# Walking the interface of a minibinder on the GBBH-like N-terminal domain protein

The target is the gamma-butyrobetaine hydroxylase-like N-terminal domain-containing protein, and the binder is an 81-residue helical minibinder. Both sequences are numbered from their first residue.

Target sequence: MSEPMPTLTRLERRQVDLHLTYDDGSEFTVSYDDLRHACPCAKCAPSRNDDETSKSLRRQVEALPPTKPTVRTVGNYALTFDWEDAGCSSGIYRFERLWALANRQDPDGGKPYVHGAW

Starting binder sequence: SLFYLKMKRFFEKLEEWRQLSEKERREILELFKRYASPEGIDEDHEKFQRILEKIATDDRQDLVVNLILRFNLFRKIMENQ

Backbone model:
């Protein structure tokens, strides 16, 4: 469990998901719906503190038209995605968060959002 | 510099690199030479990406990100030497 996370080396933007390849050869997919539901920004994160609001956020995300986002790196530690639609595109996804999503793990690590606690 | 020469050799082995034209390869290498170091791409990271995106079309946004991801891997390899 203390092994370092593998390094993301390649992504492919598909119509409805990302395909991710890591330097150990592992490959995963993350749907845009899951990615957007897991947005770490200050507007989206509180909605995941509660099951009811989390389900509401997921429905809002699922109602958006399926489009491929633009993708950019943020420093050497994260990616950001822009769908250019009415939904949220403000999230900065640290590579650790992407790894958790790829492995179907809780991107928040079981911890509720606490405003101002960076 | 030795860092740049090793970086260039690393990129030349990549399948993504082989798909580029010679002009694109030269322009991309000049960007990395100007803005990249063992510490990463400098504080103008957003500017670097926008310049790199002008070399590539929408169909190549994956390529732009993937070159940077591969540069991050190259940096990790160099740190272990």
């Amino acid at each position: 469990m203390s092994e370092p996370m593998p390094t993301l080396t390649r992504l492919e933007r598909r119509q409805v998901d990302l395909h991710l390849t890591y330097d150990d050869g592992s490959e995963f997919t993350v749907s845009y719906d899951d990615l957007r539901h897991a947005c770490p920004c200050a507007k989206c994160a509180p909605s995941r503190n509660d099951d009811e609001t989390s389900k509401s956020l997921r429905r809002q995300v699922e109602a958006l038209p399926p489009t491929k986002p633009t993708v950019r790196t943020v420093g050497n530690y994260a990616l950001t995605f822009d769908w250019e639609d009415a939904g949220c595109s403000s999230g900065i996804y640290r590579f650790e968060r992407l790894w958790a999503l790829a492995n179907r793990q809780d991107p928040d690590g079981g911890k509720p959002y606490v405003h101002g606690a960076w | 510099s030795l860092f740049y020469l090793k970086m260039k050799r690393f990129f030349e082995k990549l399948e993504e690199w082989r798909q580029l034209s010679e002009k694109e390869r030269r322009e991309i290498l000049e960007l990395f030479k100007r803005y990249a170091s063992p510490e990463g791409i400098d504080e103008d990271h957003e500017k670097f990406q926008r310049i790199l995106e002008k070399i590539a079309t929408d169909d190549r946004q994956d390529l732009v990100v993937n070159l940077i991801l591969r540069f991050n891997l190259f940096r990790k390899i160099m740190e272990n030497q």

All structures here are computed models, and whether each change helped or hurt binding was likewise predicted by computation, never confirmed by measurement.

## The site and the starting contacts

The binder faces two strand segments of the target, Thr9 to Arg13 and Thr70 to Val74, with nearby loop residues Thr7, Leu8, Asp23, Gly75 and Asn76, and Phe95 from a helix. The site mixes positive charge (Arg10, Arg13, Arg72), small polar threonines and a greasy patch around Leu8 and Phe95.

Helix 5 of the binder supplied most of the starting contacts. Its Asp62 formed a salt bridge with target Arg13, Asn66 hydrogen-bonded to the backbone of Leu11, and Leu69 packed against Leu8, Thr9, Arg10 and Phe95. Helix 4 reached Thr73 through His45 and Gln49, while Glu16 on helix 2 formed a salt bridge with Arg10.

In each trial below, the replacements were made on the reference, meaning the best design so far. The starting design was the first reference.

## Around Arg10, and the helix 4 edge

Trial 1 tested p.Arg70Leu on helix 5. It was predicted to be advantageous, and the new design became the reference. Binder Arg70 had packed on target Thr9 and hydrogen-bonded to its backbone, but it also lay close to the like-charged Arg10. Leu70 kept only the packing on Thr9. Removing a positive charge from beside Arg10 probably outweighed the lost hydrogen bond.

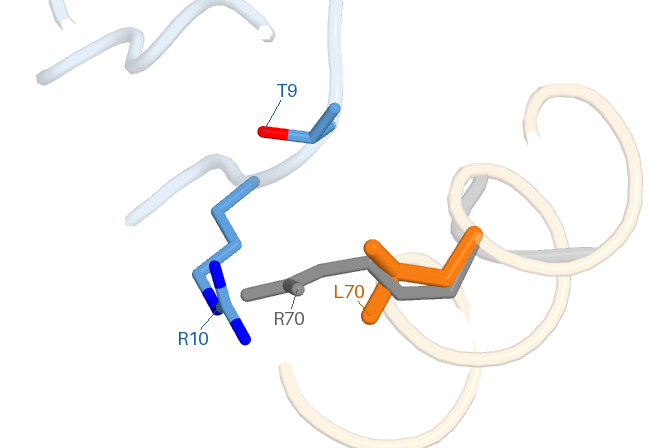
Close-up of p.Arg70Leu with target residues Thr9 and Arg10; the old side chain is gray, the new one orange and the target's residues blue. The close-ups each come from a single predicted structure, whose polar contacts are dashed; only those that persist from model to model count as bonds in the text.

Trial 2 tested p.Glu16Pro on helix 2. The variant was less likely to bind, by the model, and the reference stayed as it was. Glu16 had packed on target Arg10 and paired with its charge; Pro16 made no steady contact with the target. The loss of a negative charge opposite Arg10 is the likely reason.

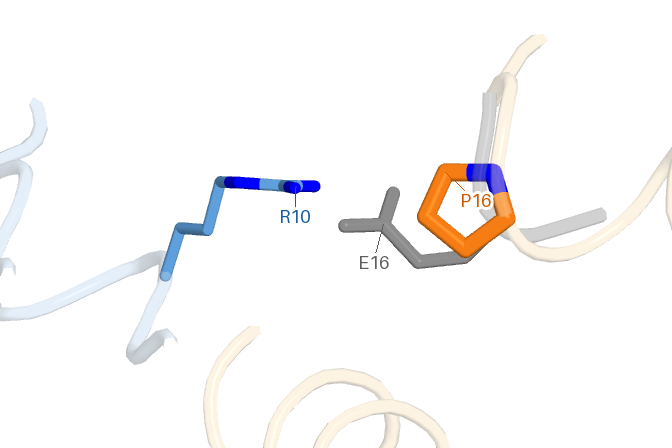
Close-up of p.Glu16Pro with target residue Arg10.

Trial 3 tested p.His45Phe on helix 4. It was predicted to be neutral, so the reference was kept. In the reference, His45 packed on target Gly75 and Asn76, and Phe45 packed on the same two residues. One aromatic ring seems to have stood in for the other.

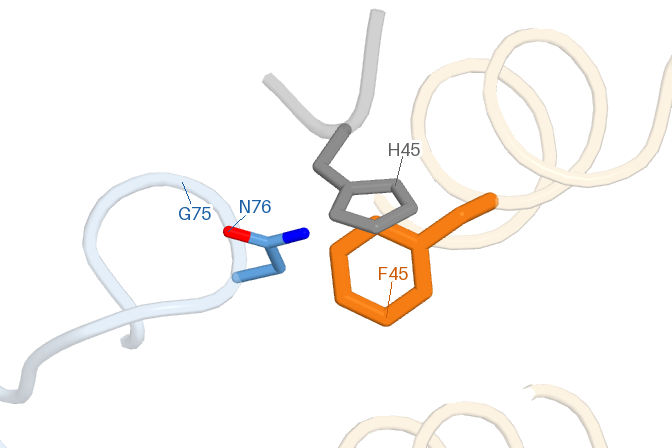
Close-up of p.His45Phe with target residues Gly75 and Asn76.

Trial 4 returned to helix 2 with p.Glu16Ser. This replacement was predicted to be damaging, and the reference did not change. Ser16 is polar but short and uncharged, and it made no steady contact with the target, so both the packing on Arg10 and the salt bridge were gone. As with proline, the missing negative charge probably mattered.

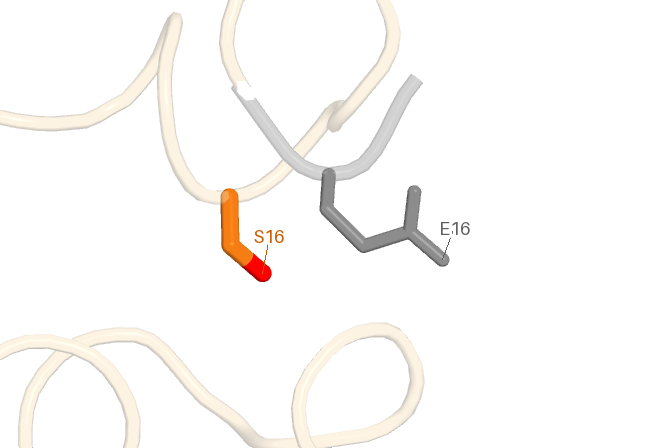
Close-up of p.Glu16Ser, with no target residue close enough to be drawn.

Trial 5 tested p.Phe3Tyr on helix 1. The model predicted it to be tolerated, with no real change, and the reference stood. Neither Phe3 nor Tyr3 touched the target steadily. That fits a neutral result, although His45 gained a hydrogen bond to the backbone of target Gly75 in the new model.

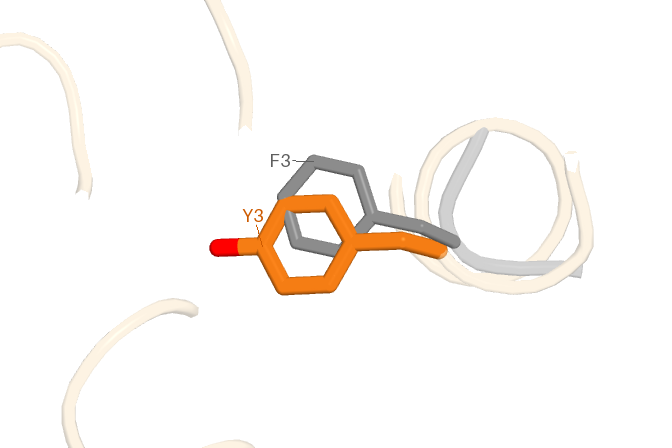
Close-up of p.Phe3Tyr, with no target residue close enough to be drawn.

## The long face of helix 5

Trial 6 combined p.Glu16Lys/p.Asn66Lys/p.Leu69Phe. Together they were predicted to be strongly deleterious, and the reference was retained. In the reference, all three residues touched target Arg10: Glu16 by charge and packing, Asn66 and Leu69 by packing. The model could not place the variant dependably, so its new contacts cannot be read. Two added lysines near Arg10 may have caused repulsion, but the trial cannot separate the three effects.

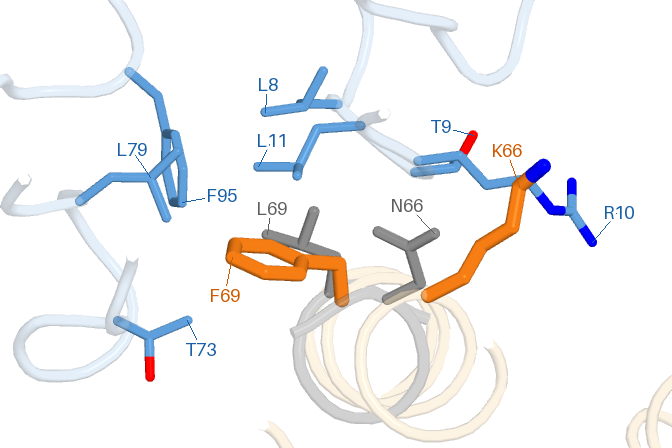
Close-up of p.Leu69Phe and p.Asn66Lys with target residues Leu8, Thr9, Arg10, Leu11, Thr73, Leu79 and Phe95.

Trial 7 combined p.Asn66Gln/p.Leu70Ala/p.Leu73Ile, all on helix 5. The variant was far less likely to bind, by the model, and the reference remained. Gln66 kept the packing on target Arg10 and the hydrogen bond to the backbone of Leu11. Ala70 lost Leu70's contact with Thr9, and Ile73 kept Thr7 but lost Asp23. Contacts from Glu16, Gln61 and Leu69 thinned as well. Smaller reach at position 70 may have contributed, but no single replacement can be blamed.

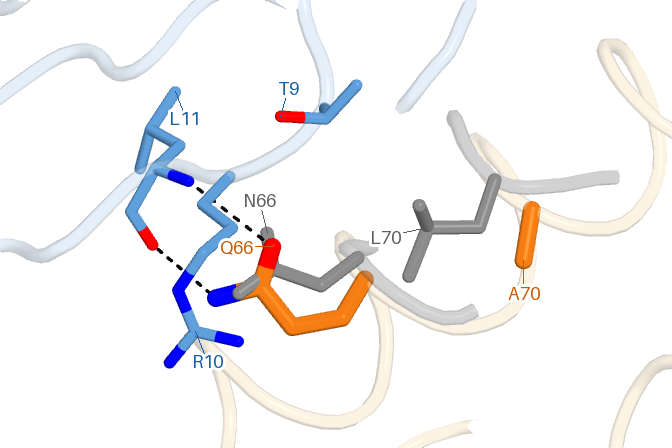
Close-up of p.Asn66Gln and p.Leu70Ala with target residues Thr9, Arg10 and Leu11.

Trial 8 combined p.Arg50Glu/p.Asp62Trp/p.Ile68Tyr, across helices 4 and 5. It was predicted to be strongly damaging, leaving the reference in place. Before the change, Arg50 sat near the like-charged Arg72 of the target, Asp62 was bound to Arg13, and Ile68 packed on Thr73. No trustworthy placement emerged for the variant. Losing Asp62's negative charge is a plausible contributor, though the combination hides each share.

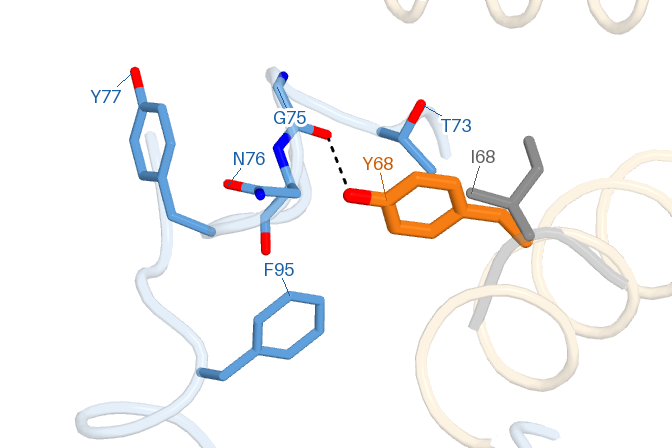
Close-up of p.Ile68Tyr with target residues Thr73, Gly75, Asn76, Tyr77 and Phe95.

Trial 9 combined p.Gln49Tyr/p.Leu69Trp/p.Leu73Tyr. The set was predicted to be strongly deleterious, and the reference held. Gln49 had hydrogen-bonded to target Thr73, through both its side chain and its backbone; Leu69 had filled the patch around Leu8 and Phe95; Leu73 had packed on Thr7 and Asp23. The variant's position was too uncertain to show what replaced these contacts. Three bulky aromatic side chains may have been hard to fit at once, but which one hurt is unknown.

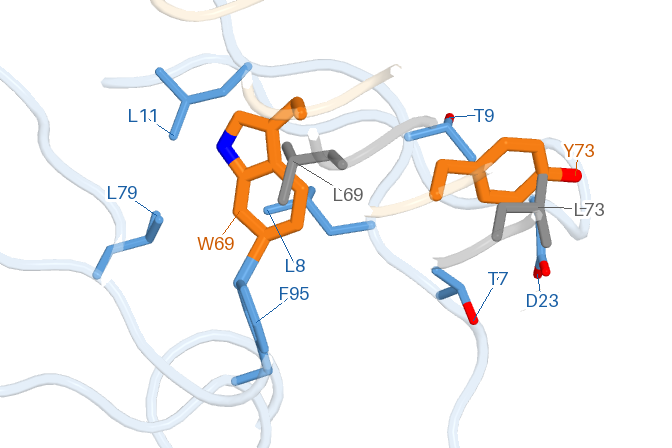
Close-up of p.Leu69Trp and p.Leu73Tyr with target residues Thr7, Leu8, Thr9, Leu11, Asp23, Leu79 and Phe95.

Trial 10 combined p.Gln49Trp/p.Asp62Asn/p.Asn72Trp. This variant was predicted to be damaging, and the reference was unchanged. Trp49 only grazed target Thr73 and Gly75, without Gln49's hydrogen bonds. Asn62 still hydrogen-bonded to Arg13 and its backbone, but the salt bridge and the packing on Leu11 were gone. Trp72 packed on Asn76 as Asn72 had. The lost polar and charged contacts at 49 and 62 may both have counted; the trial does not divide the effect.

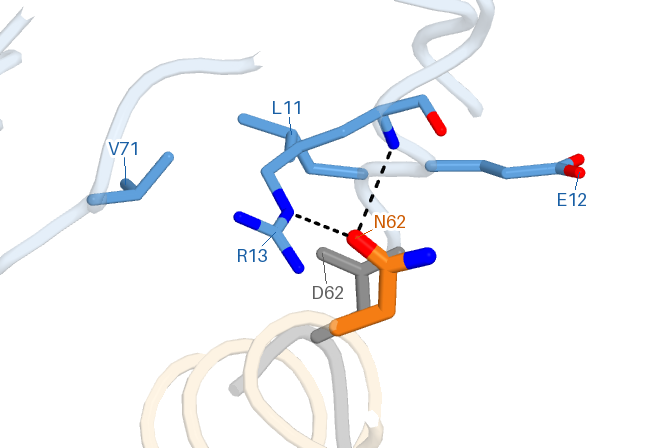
Close-up of p.Asp62Asn with target residues Leu11, Glu12, Arg13 and Val71.

## Away from the contact surface, and back to Arg13

Trial 11 tested p.Phe32Met on helix 3. It was predicted to be neutral, and the reference was kept. Neither side chain met the target. A few contacts shifted elsewhere, including the loss of Gln49's hydrogen bond to the backbone of target Thr73, without a clear overall effect.

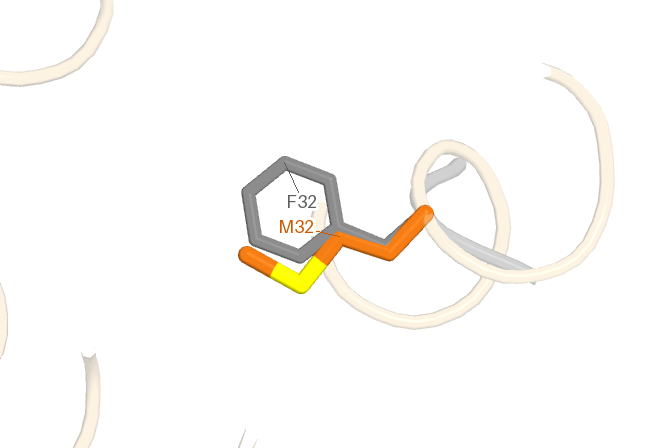
Close-up of p.Phe32Met, with no target residue close enough to be drawn.

Trial 12 tested p.Asp44Leu on helix 4. The model predicted it to be beneficial, and it was carried forward as the new reference. Yet neither Asp44 nor Leu44 touched the target. Elsewhere, Lys76 gained a salt bridge with target Asp23, while Glu53 lost its salt bridge with Arg72 and packing from Asn72 and Leu73 was reduced. These mixed changes do not explain the gain.

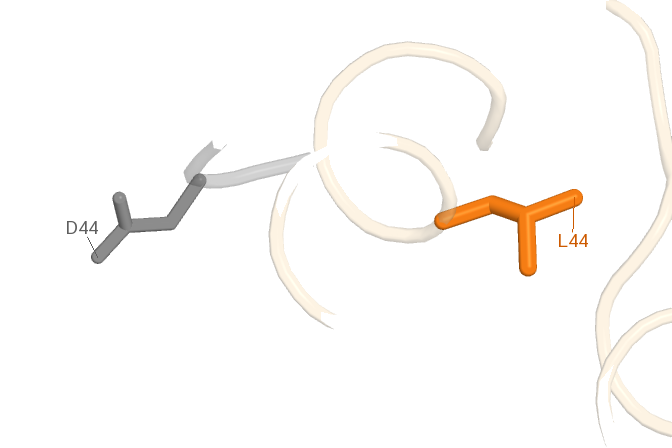
Close-up of p.Asp44Leu, with no target residue close enough to be drawn.

Trial 13 tested p.Asp62Arg on helix 5. The variant was far less likely to bind, by the model, and the reference from trial 12 stayed. Asp62 had paired with target Arg13, hydrogen-bonded to its backbone, and packed on Leu11, Glu12 and Arg13. Arg62 instead formed a salt bridge with Glu12 and lost the contacts with Arg13 and Leu11. Reversing the charge beside Arg13 is the probable cause, and the new pairing with Glu12 did not make up for it.

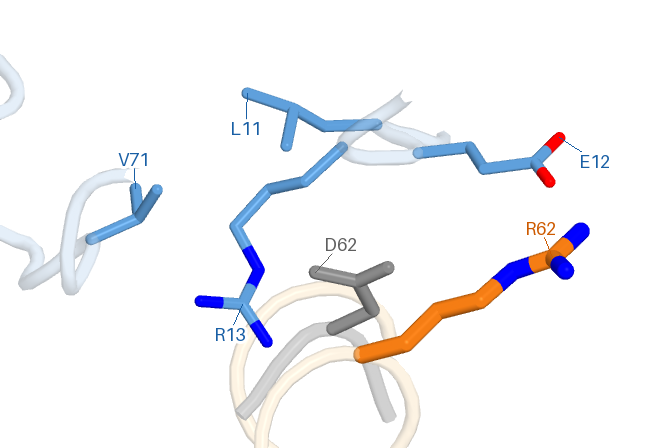
Close-up of p.Asp62Arg with target residues Leu11, Glu12, Arg13 and Val71.

Trial 14 combined p.Ile68Leu/p.Leu69Glu/p.Lys76His. Together they were predicted to be strongly damaging, so nothing was carried forward. Ile68 had packed on target Thr73, Leu69 on Leu8, Thr9, Arg10 and Phe95, and Lys76 had bonded to Thr7 and Asp23. The model found no reliable position for the variant. A charged Glu69 would suit the greasy part of this patch poorly, which may have contributed, but the other two replacements cannot be excluded.

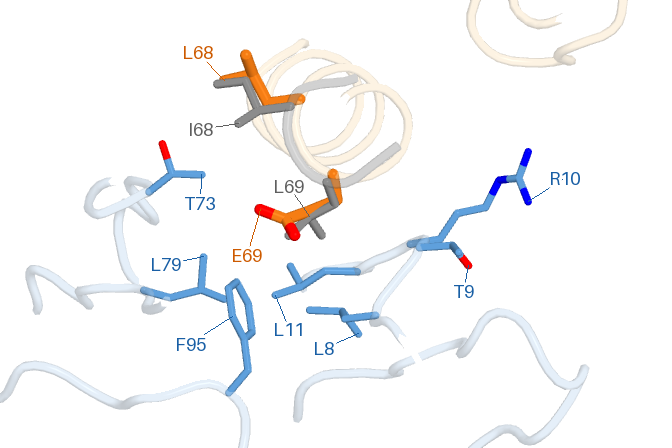
Close-up of p.Leu69Glu and p.Ile68Leu with target residues Leu8, Thr9, Arg10, Leu11, Thr73, Leu79 and Phe95.

Trial 15 tested p.Gln61Phe on helix 5. It was predicted to be deleterious, and the reference remained in place. Gln61 had hydrogen-bonded to target Arg13 and to the backbone of Val71 while packing on Arg13 and Thr70. Phe61 kept that packing and added Val71, but could not replace the side-chain hydrogen bonds. Their loss probably outweighed the extra packing.

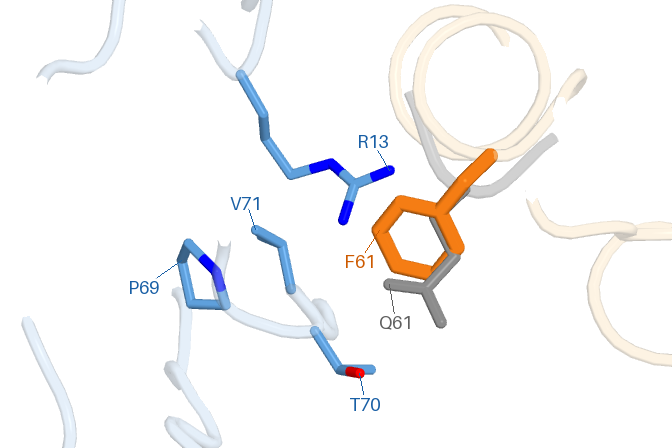
Close-up of p.Gln61Phe with target residues Arg13, Pro69, Thr70 and Val71.

## The middle and far end of helix 5

Trial 16 combined p.Phe32Met/p.His45Phe/p.Val65Ala. The combination was predicted to be advantageous and became the new reference. Met32, like Phe32, did not touch the target. Phe45 packed on target Gly75 and Asn76, where His45 had only brushed Asn76. Ala65 kept Val65's packing on Leu11 but gave up Val71. The first two replacements had each looked neutral alone, in an earlier reference, and Val65Ala was never tested alone. The fuller packing by Phe45 may have helped, but the source of the gain stays open.

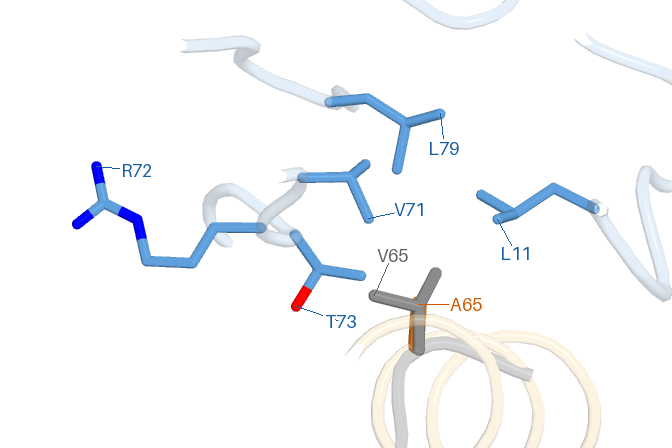
Close-up of p.Val65Ala with target residues Leu11, Val71, Arg72, Thr73 and Leu79.

Trial 17 tested p.Leu73Gln near the end of helix 5. It was predicted to be tolerated, with binding about the same, and the reference was kept. Leu73 had packed on target Thr9 and Asp23, and Gln73 did likewise. The preserved contacts fit the neutral outcome, suggesting that this position can accept a polar side chain.

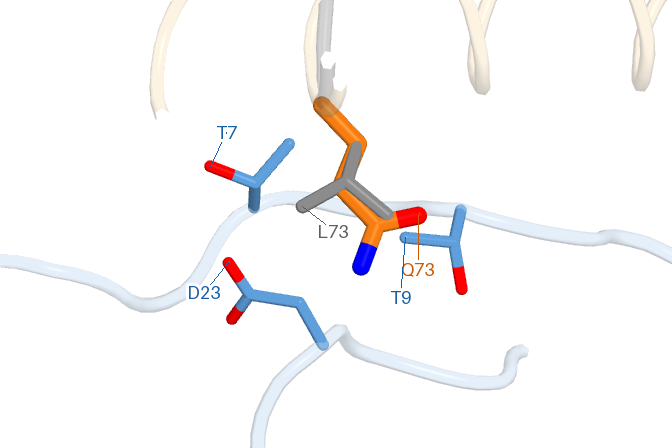
Close-up of p.Leu73Gln with target residues Thr7, Thr9 and Asp23.

Trial 18 tested p.Asp62His on helix 5. This replacement was predicted to be strongly damaging, and the reference stood. His62 made only slight contact with target Arg13, losing Asp62's salt bridge, its hydrogen bond to the Arg13 backbone, and its packing on Leu11 and Glu12. Gln61 lost its hydrogen bonds too. The absence of a firm negative charge facing Arg13 is the likeliest reason.

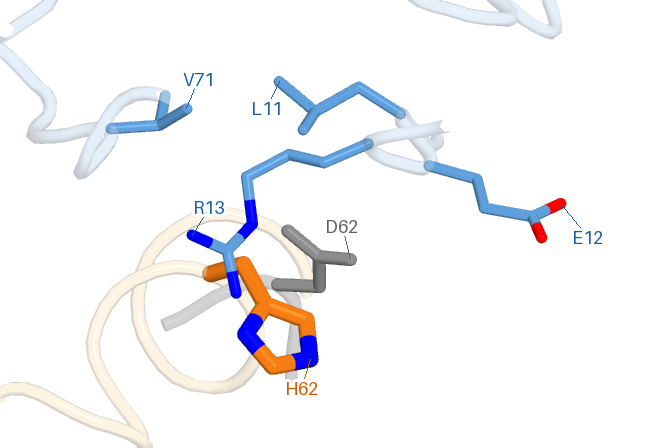
Close-up of p.Asp62His with target residues Leu11, Glu12, Arg13 and Val71.

The overall best was therefore the design from trial 16. It carried p.Phe32Met/p.Asp44Leu/p.His45Phe/p.Val65Ala/p.Arg70Leu relative to the start, and was predicted to be a far better binder than the starting design.

Final binder sequence: SLFYLKMKRFFEKLEEWRQLSEKERREILELMKRYASPEGIDELFEKFQRILEKIATDDRQDLVANLILLFNLFRKIMENQ

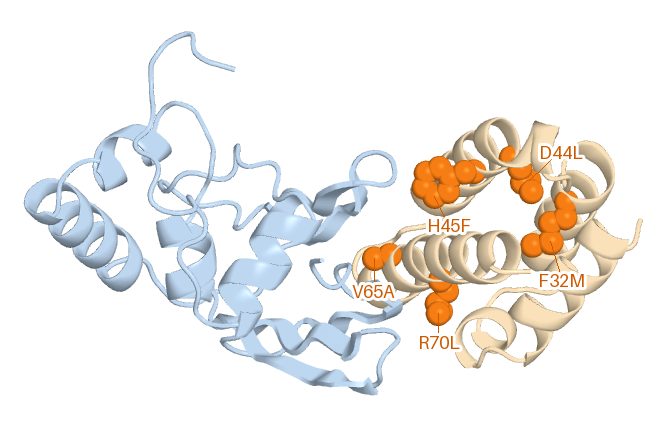
The whole final complex, with the target in pale blue, the binder in pale orange, and the side chains that differ from the start as orange spheres.

## What this target wants from a binder

The predictions favor negative charge opposite the target's two arginines on the first strand. Binder Asp62, facing Arg13, was the most clearly supported position: arginine and histidine were each strongly damaging alone, and asparagine appeared in a damaging combination. Glu16, facing Arg10, came next, since proline and serine each did harm alone. Positive charge near Arg10 is best avoided, as the gain from replacing Arg70 with leucine suggests.

Beside Asp62, position 61 favors a side chain that can hydrogen-bond to Arg13 and the Val71 backbone. Glutamine did this; phenylalanine packed well but was still predicted to be worse.

Leu69 covers the patch formed by Leu8, Thr9, Arg10 and Phe95. Phenylalanine, tryptophan and glutamate there all appeared in strongly damaging sets, so keeping leucine is the cautious choice, though none was tested alone. The same caution applies to Gln49 near Thr73, Asn66 at the Leu11 backbone, Ile68 on Thr73, and Lys76 beside Thr7 and Asp23.

Other positions allow more freedom. Position 45 accepted either histidine or phenylalanine against Gly75 and Asn76, and position 73 accepted leucine or glutamine against Thr9 and Asp23. Alanine at position 65 was compatible with a better design, but its own effect is unknown. Finally, Asp44Leu was predicted to help without touching the target, a reminder that visible contacts do not account for every predicted gain.